Biochemist: What surface does this nanobody cover on its target, an archaeal HTH cro/C1-type domain-containing protein?

The target sequence is: MISKKESYDYVAAKFIPIVRSKAAMVLFSEYGLTQQSISKMLGVSQAEVSKYLSGKGTKDEGIKISDRDIEAFAQSIVIKDEYNAQKIVCGICPKGASKSCHIMIK

The starting nanobody is: QVQLVESGGGLVQAGGSLRLSCAASGSDLSSKIVGWYRQAPGKQRELVAAINPNGLTAYADSVKGRFTLSRDNAKNTVYLQMNSLKPEDTAVYYCNVLGLGKYWGQGTQVTVSS

Computed backbone of the complex, before any changes:
């Protein structure tokens, strides 16, 4: 069982940034949104969005998230369905870290 | 191949109304999120409204309360009802299925005169 500190550090440093990075790419490349709009939708700076879209700043450390789950999350973000967006993140959150995931999505 | 055709644009006086249509062939819109975008000269294309398969809608703040998005699945068509039009609504309007991203039609011109 992962300790509470390890679970929070993992979610904040690894999992959530990967979810945001993959969602930012979908929002930009597939949904045609501007970086400014993506920044507002994801609650991150435009600098962070630029890093996500360039492939910098987020490493894929073996975390596998299906394209279907990322698409569902991105769609929930666009339609402003916060409940469903949180539900999707919690459903794909790695076991042992799930408690930390539900507090990180805004 | 999915084809989306925008129609219903035109010239209208401020305060007027228009209804835009997004008709699809090659794909069933009933299972898709459909978005209406607009692009004014010298500005970036922006999403103004979106509707999901369940009928949930979201609007940009600039159009909320004036624009209404609806879907007619029997006609495989999504409509954007635009009321209380303002000169700043002047733009080319595009519809697109979320996930098709980079393929844009010619759009339909909406011009709102003062």
């Amino acid at each position: 069982m992962i300790s509470k500190k390890e679970s929070y550090d993992y979610v904040a440093a690894k999992f959530i940034p990967i979810v945001r990075s993959k969602a930012a790419m979908v929002l930009f490349s597939e949904y045609g949104l501007t970086q400014q709009s993506i920044s507002k939708m994801l609650g991150v700076s435009q600098a962070e969005v630029s890093k996500y879209l360039s492939g910098k700043g987020t490493k894929d450390e073996g975390i596998k998230i299906s394209d279907r789950d990322i698409e569902a999350f991105a769609q929930s973000i666009v339609i402003k369905d916060e409940y469903n967006a949180q539900k999707i993140v919690c459903g794909i959150c790695p076991k042992g870290a799930s408690k930390s995931c539900h507090i990180m999505i805004k | 191949q999915v084809q989306l055709v925008e129609s219903g644009g035109g010239l209208v006086q401020a305060g007027g109304s228009l209804r835009l249509s997004c008709a699809a062939s090659g794909s069933d819109l009933s299972s898709k999120i459909v978005g209406w975008y607009r692009q004014a000269p010298g500005k970036q294309r922006e999403l103004v409204a979106a509707i999901n398969p369940n009928g949930l809608t979201a609007y940009a703040d600039s159009v909320k309360g004036r624009f209404t998005l609806s879907r007619d699945n029997a006609k495989n068509t999504v409509y954007l009802q635009m009321n209380s039009l303002k000169p700043e609504d002047t733009a080319v309007y595009y519809c697109n299925v979320l996930g098709l991203g980079k393929y844009w039609g010619q759009g339909t011109q909406v011009t709102v005169s003062s």

Structural biologist: It covers two helical stretches and the loops that follow them, from target Tyr31 to Thr34 and from Gln75 to Asp81. Numbering is sequential along each chain, not by an antibody scheme. All structures and binding effects here are computed, not measured.

Biochemist: With the starting design as the reference, what does L98W do? Binder Leu98, in CDR3, rests against target Tyr31 and Val78.

Structural biologist: Predicted affinity is much lower, and the candidate has no reliable pose. The indole is probably too bulky for the space leucine fills.

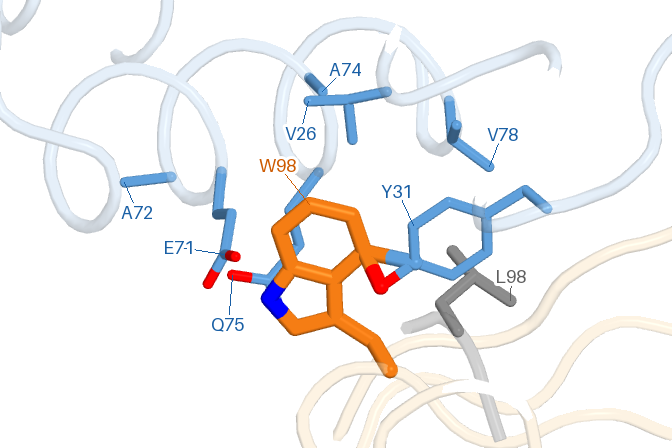
L98W near target Tyr31, Gln75 and Val78, with the old side chain gray, the new one orange and target residues blue. The close-ups each come from a single predicted structure, whose polar contacts are dashed; the text counts only contacts that most of the models share.

Biochemist: And I33A+L56A? Binder Ile33, in CDR1, contacts target Gln75, while Leu56, in CDR2, lies against target Ile79 and Asp81.

Structural biologist: The modelled interaction gets far weaker, with no settled placement. Both substitutions remove packing surface, but their shares of the loss cannot be separated.

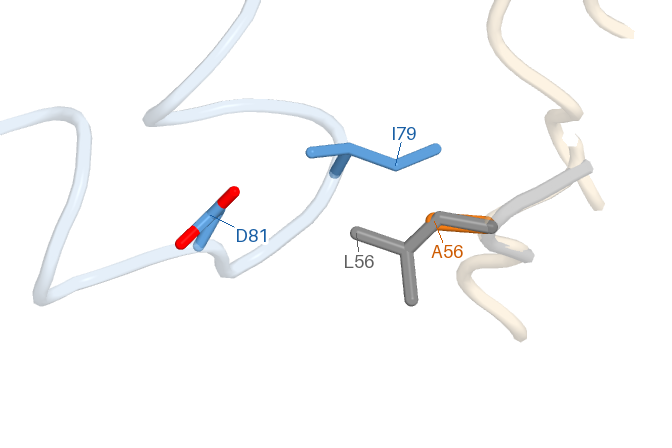
L56A, laid onto the reference pose, near target Ile79 and Asp81.

Biochemist: L56I+L100R changes that same contact with target Ile79 and Asp81, plus a CDR3 leucine with no steady partner.

Structural biologist: It is less likely to bind, by the model, and its pose is uncertain. Either the branching near the backbone at 56 or the added charge at 100 could be responsible.

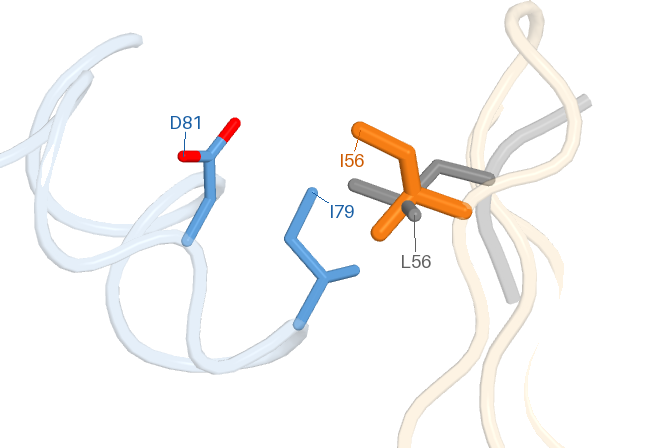
L56I beside target Ile79 and Asp81.

Biochemist: What about A58D+G101H? Binder Ala58 sits against target Ile79 and Lys80, and Gly101 grazes target Glu30.

Structural biologist: The predicted effect is strongly negative, leaving no dependable pose. A carboxylate may be costly to bury beside Ile79, though the histidine could also interfere.

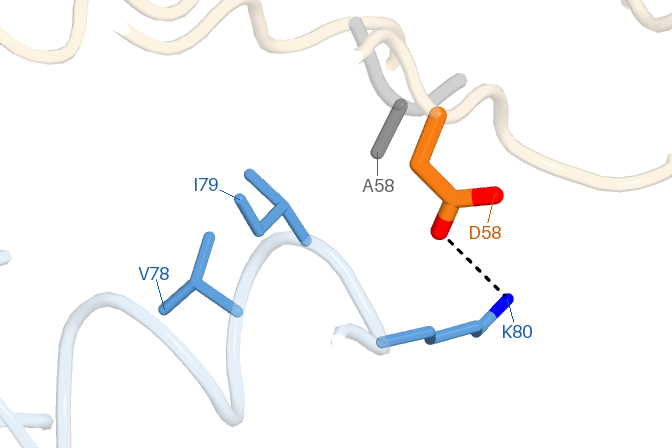
A58D near target Val78, Ile79 and Lys80.

Biochemist: Suppose that alanine, against target Ile79 and Lys80, changes alone, as A58S.

Structural biologist: Predicted affinity is about the same, so the reference stays. Serine keeps both contacts and hydrogen-bonds to the backbone of target Val78. The new bond may only repay the cost of taking its hydroxyl out of water.

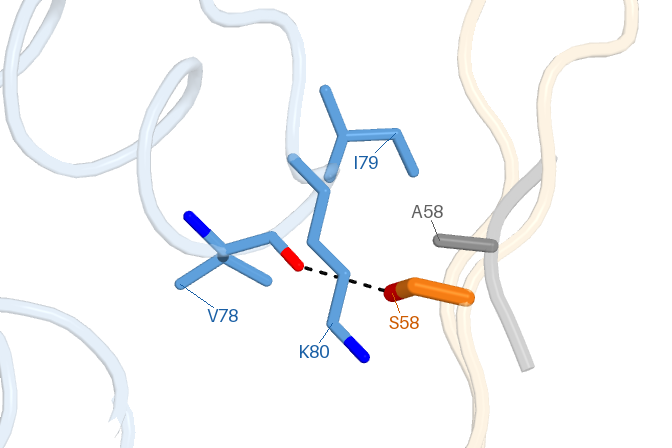
A58S with target Val78, Ile79 and Lys80.

Biochemist: How does I33N fare, where binder Ile33 meets target Gln75?

Structural biologist: It is expected to hurt badly, and no clear binding mode emerges. An amide might seem a natural partner for glutamine, but this position apparently needs nonpolar packing.

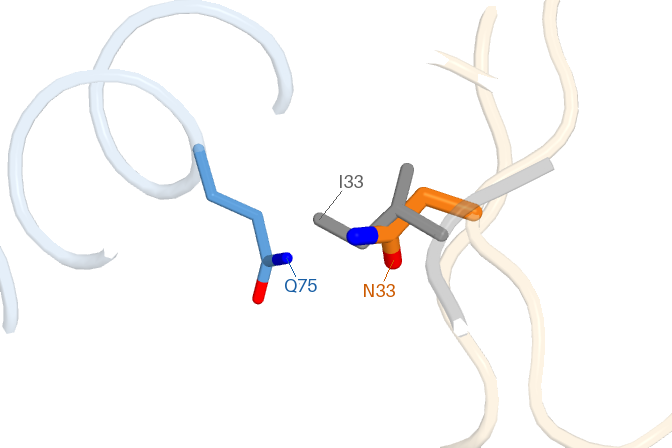
I33N beside target Gln75.

Biochemist: In N52Y+Y59Q, binder Asn52 touches target Ile79, and the backbone of Tyr59 hydrogen-bonds to target Lys80. What happens?

Structural biologist: The candidate is far less likely to bind, by the model, and cannot be placed with confidence. Glutamine could make the same backbone bond, so crowding at 52 or loss of the ring at 59 seems more plausible.

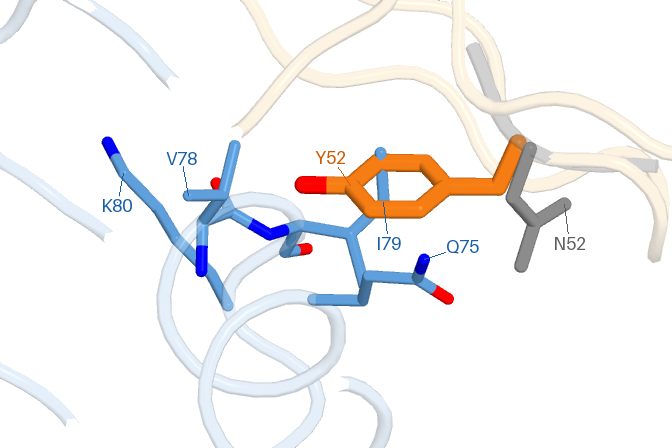
N52Y, laid onto the reference pose, near target Gln75, Val78, Ile79 and Lys80.

Biochemist: And I51S+L98R? Binder Ile51 only brushes target Ile79, while Leu98 contacts target Tyr31 and Val78.

Structural biologist: Predicted affinity is far lower, with no trustworthy pose. Arginine brings charge to a nonpolar contact, and serine may weaken the support under CDR2. Either could account for it.

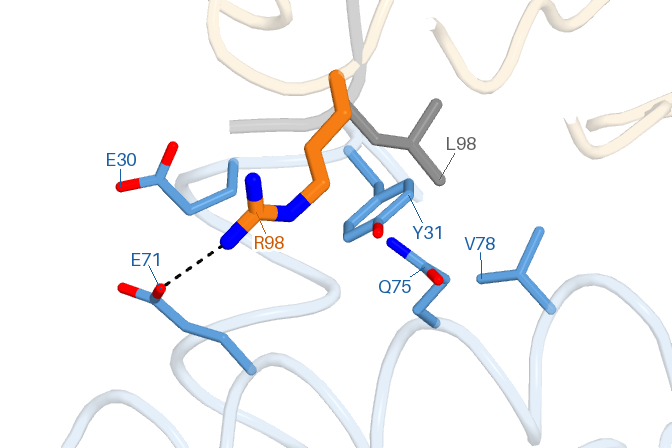
L98R near target Glu30, Tyr31, Glu71 and Val78.

Biochemist: I51N+L56F alters the light touch on target Ile79 and the leucine against target Ile79 and Asp81. What follows?

Structural biologist: The modelled interaction gets much weaker, and the placement is unresolved. A rigid ring may fit poorly at 56, or asparagine may disturb the nanobody's own packing at 51.

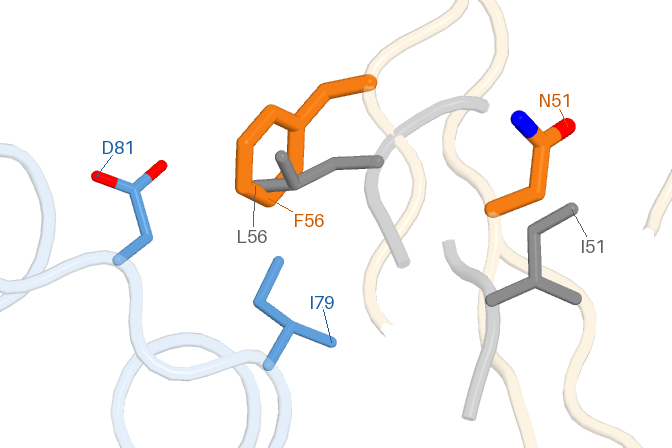
L56F and I51N near target Ile79 and Asp81.

Biochemist: What of I33R+L98W, replacing the binder's contact with target Gln75 and its contact with Tyr31 and Val78?

Structural biologist: The predicted effect is heavily negative, again without a credible pose. L98W alone already does that, so we learn little about arginine at 33.

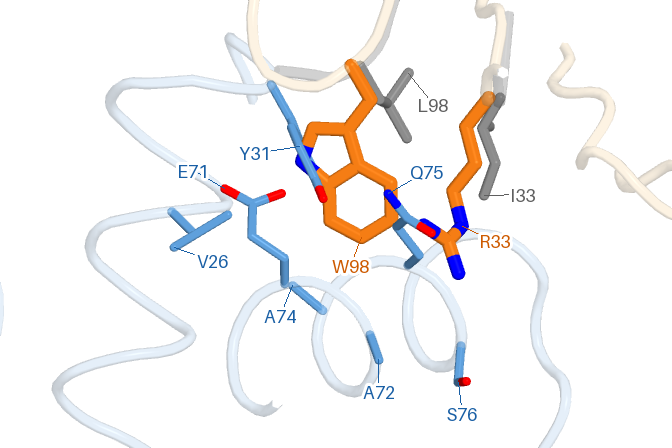
L98W and I33R, laid onto the reference pose, near target Tyr31, Glu71 and Gln75.

Biochemist: What does I51P do by itself, given that binder Ile51 hardly reaches target Ile79?

Structural biologist: It is expected to hurt greatly, and the pose is unreliable. So faint a contact cannot explain that. Proline lacks a backbone NH and probably distorts the strand leading into CDR2.

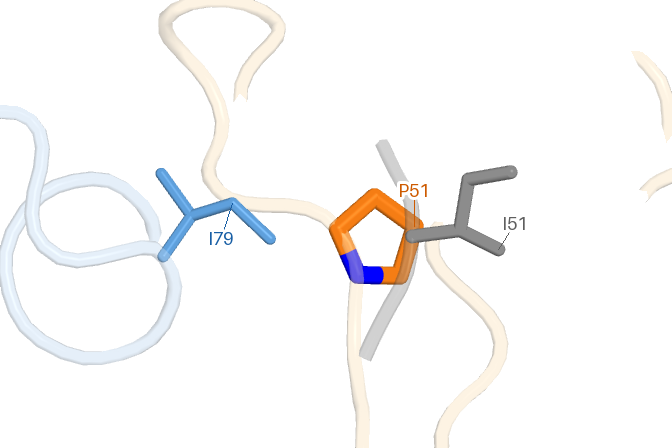
I51P, laid onto the reference pose, near target Ile79.

Biochemist: And L56R, at the binder leucine lying against target Ile79 and Asp81?

Structural biologist: Predicted affinity is higher, and this candidate becomes the reference. Arginine keeps both contacts and adds hydrogen bonds to the backbone of target Ile79 and Lys80. Its long stem seems to replace leucine's packing while its tip reaches carbonyl oxygens, which alanine, isoleucine and phenylalanine side chains cannot bond to. Asp81's nearby charge may help, though no salt bridge is predicted.

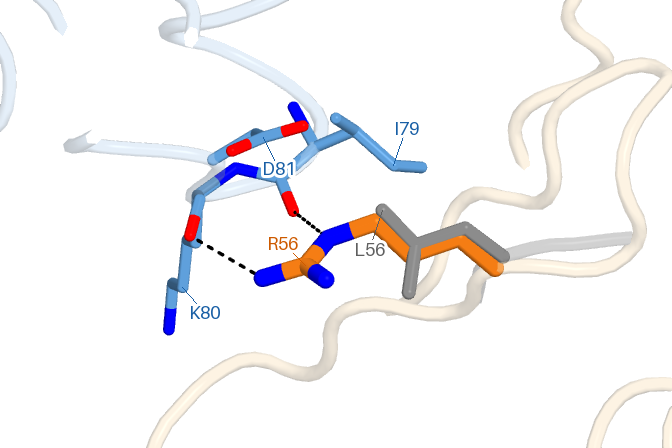
L56R with target Ile79, Lys80 and Asp81.

Biochemist: With Arg56 in place, what about T57N+G99I? Binder Thr57 skims target Ile79, and Gly99 skims target Glu30 and Tyr31.

Structural biologist: The modelled interaction gets far weaker, with no convincing pose. The old contacts are too light to explain it. CDR3 may need glycine's small size or flexibility, but the substitution at 57 could matter too.

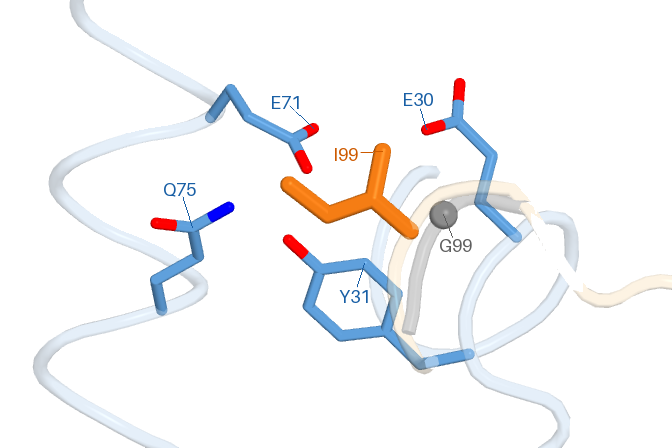
G99I, laid onto the reference pose, near target Glu30, Tyr31, Glu71 and Gln75.

Biochemist: How about I33L+G101A, where binder Ile33 contacts target Gln75 and Gly101 grazes target Glu30?

Structural biologist: It is more likely to bind, by the model, and becomes the reference. Binder Leu33 keeps Gln75 and also reaches target Val78, while Ala101 still only grazes Glu30. The extra nonpolar packing is a plausible cause, but neither substitution appears alone.

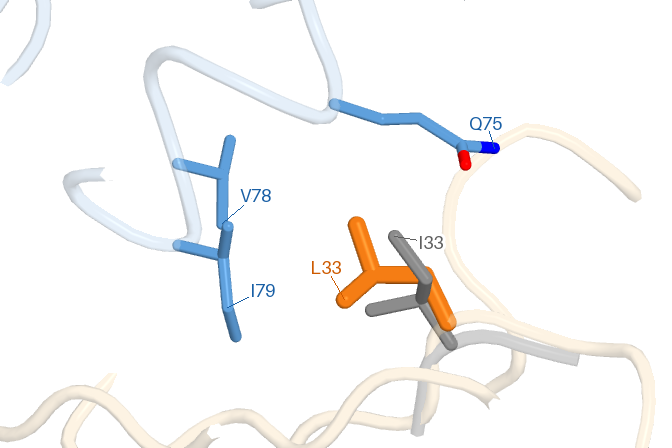
I33L with target Gln75, Val78 and Ile79.

Biochemist: S30G+K32Y changes binder Ser30 and Lys32, CDR1 residues with no lasting target contact. What is the result?

Structural biologist: The predicted effect is about neutral, and the reference stands. Neither new residue finds a steady partner, which probably explains the tolerance.

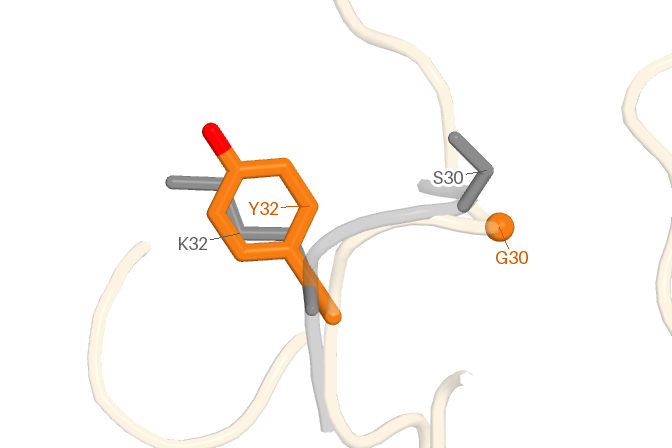
S30G and K32Y, with no target residue close enough to draw.

Biochemist: And I51T+A101I? Binder Ile51 brushes target Ile79, and Ala101 brushes target Glu30.

Structural biologist: Predicted affinity is essentially unchanged, so neither is kept. Thr51 retains the faint contact, and Ile101 now rests on target Tyr31. Threonine branches like isoleucine and may preserve the strand better than serine, asparagine or proline, although opposing effects at the two positions could be cancelling.

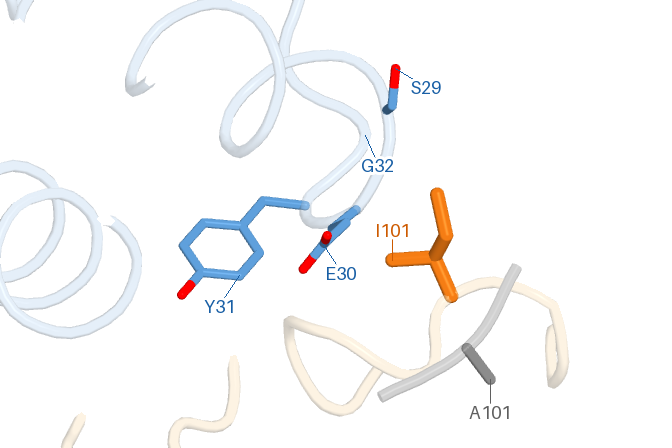
A101I near target Glu30, Tyr31 and Gly32.

Biochemist: What does L100Q do, replacing the binder leucine that has no steady target partner?

Structural biologist: The modelled interaction stays about level, and the reference is retained. Gln100 forms a backbone-to-backbone hydrogen bond with target Glu30. That bond does not use the new side chain and may reflect only a small shift of the loop.

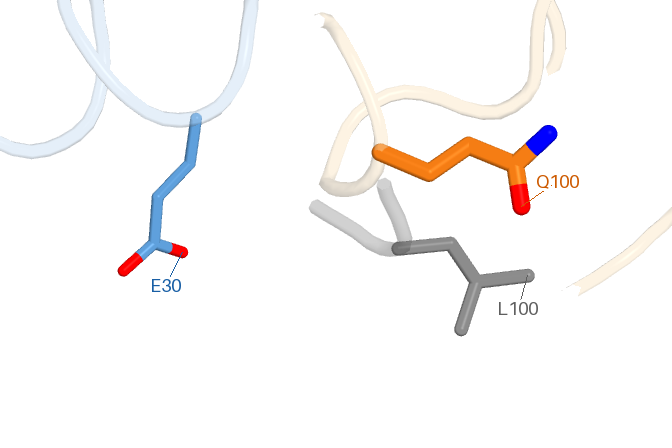
L100Q beside target Glu30.

Biochemist: And L98E, where binder Leu98 lies against target Tyr31 and Val78?

Structural biologist: It is much less likely to bind, by the model, and is not kept. Glutamate still touches Tyr31 and hydrogen-bonds to it and to target Gln75, but loses Val78. Those bonds apparently cannot pay for a partly buried charge and lost packing. Together with the tryptophan and arginine candidates, this suggests a site suited to a medium, nonpolar side chain.

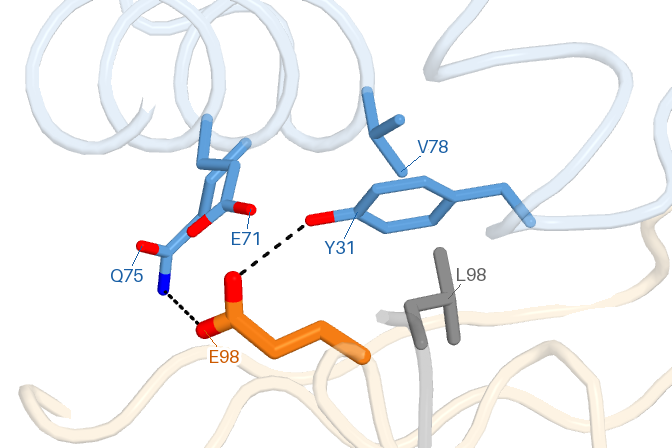
L98E with target Tyr31, Glu71, Gln75 and Val78.

Biochemist: Which design is best overall?

Structural biologist: The one carrying I33L+L56R+G101A. Its predicted affinity is much higher than that of the starting design, though the modelled interface is only moderately certain.

Its sequence is: QVQLVESGGGLVQAGGSLRLSCAASGSDLSSKLVGWYRQAPGKQRELVAAINPNGRTAYADSVKGRFTLSRDNAKNTVYLQMNSLKPEDTAVYYCNVLGLAKYWGQGTQVTVSS

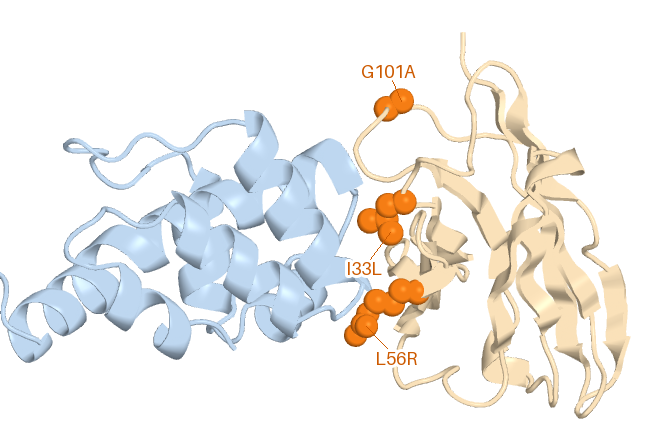
The whole final complex, with the target pale blue, the binder pale orange and side chains that differ from the start as orange spheres.

Biochemist: So what does this target want from a binder?

Structural biologist: The predictions favor medium, nonpolar side chains around target Val78: binder Leu98 against it and Tyr31, and binder Leu33 against it and Gln75. At binder position 56 they favor arginine, which both packs and bonds to the backbone of target Ile79 and Lys80. Position 58 accepts a small alanine or serine.

Binder Asn52 contacts target Ile79, and the backbone of binder Tyr59 bonds to target Lys80. In the framework, Tyr37 bonds to target Tyr31's backbone, Gln44 and Leu47 meet target Thr34 and Leu33, and Asp61 forms a salt bridge with target Lys40, though the candidates never vary these framework residues.

The predictions disfavor bulk or charge at binder position 98, asparagine at 33 and proline at 51. Paired substitutions also suggest caution with acid at 58 and bulk at 52 or 99. Extra hydrogen bonds are not enough in themselves: here they accompany a predicted gain only when the existing packing survives.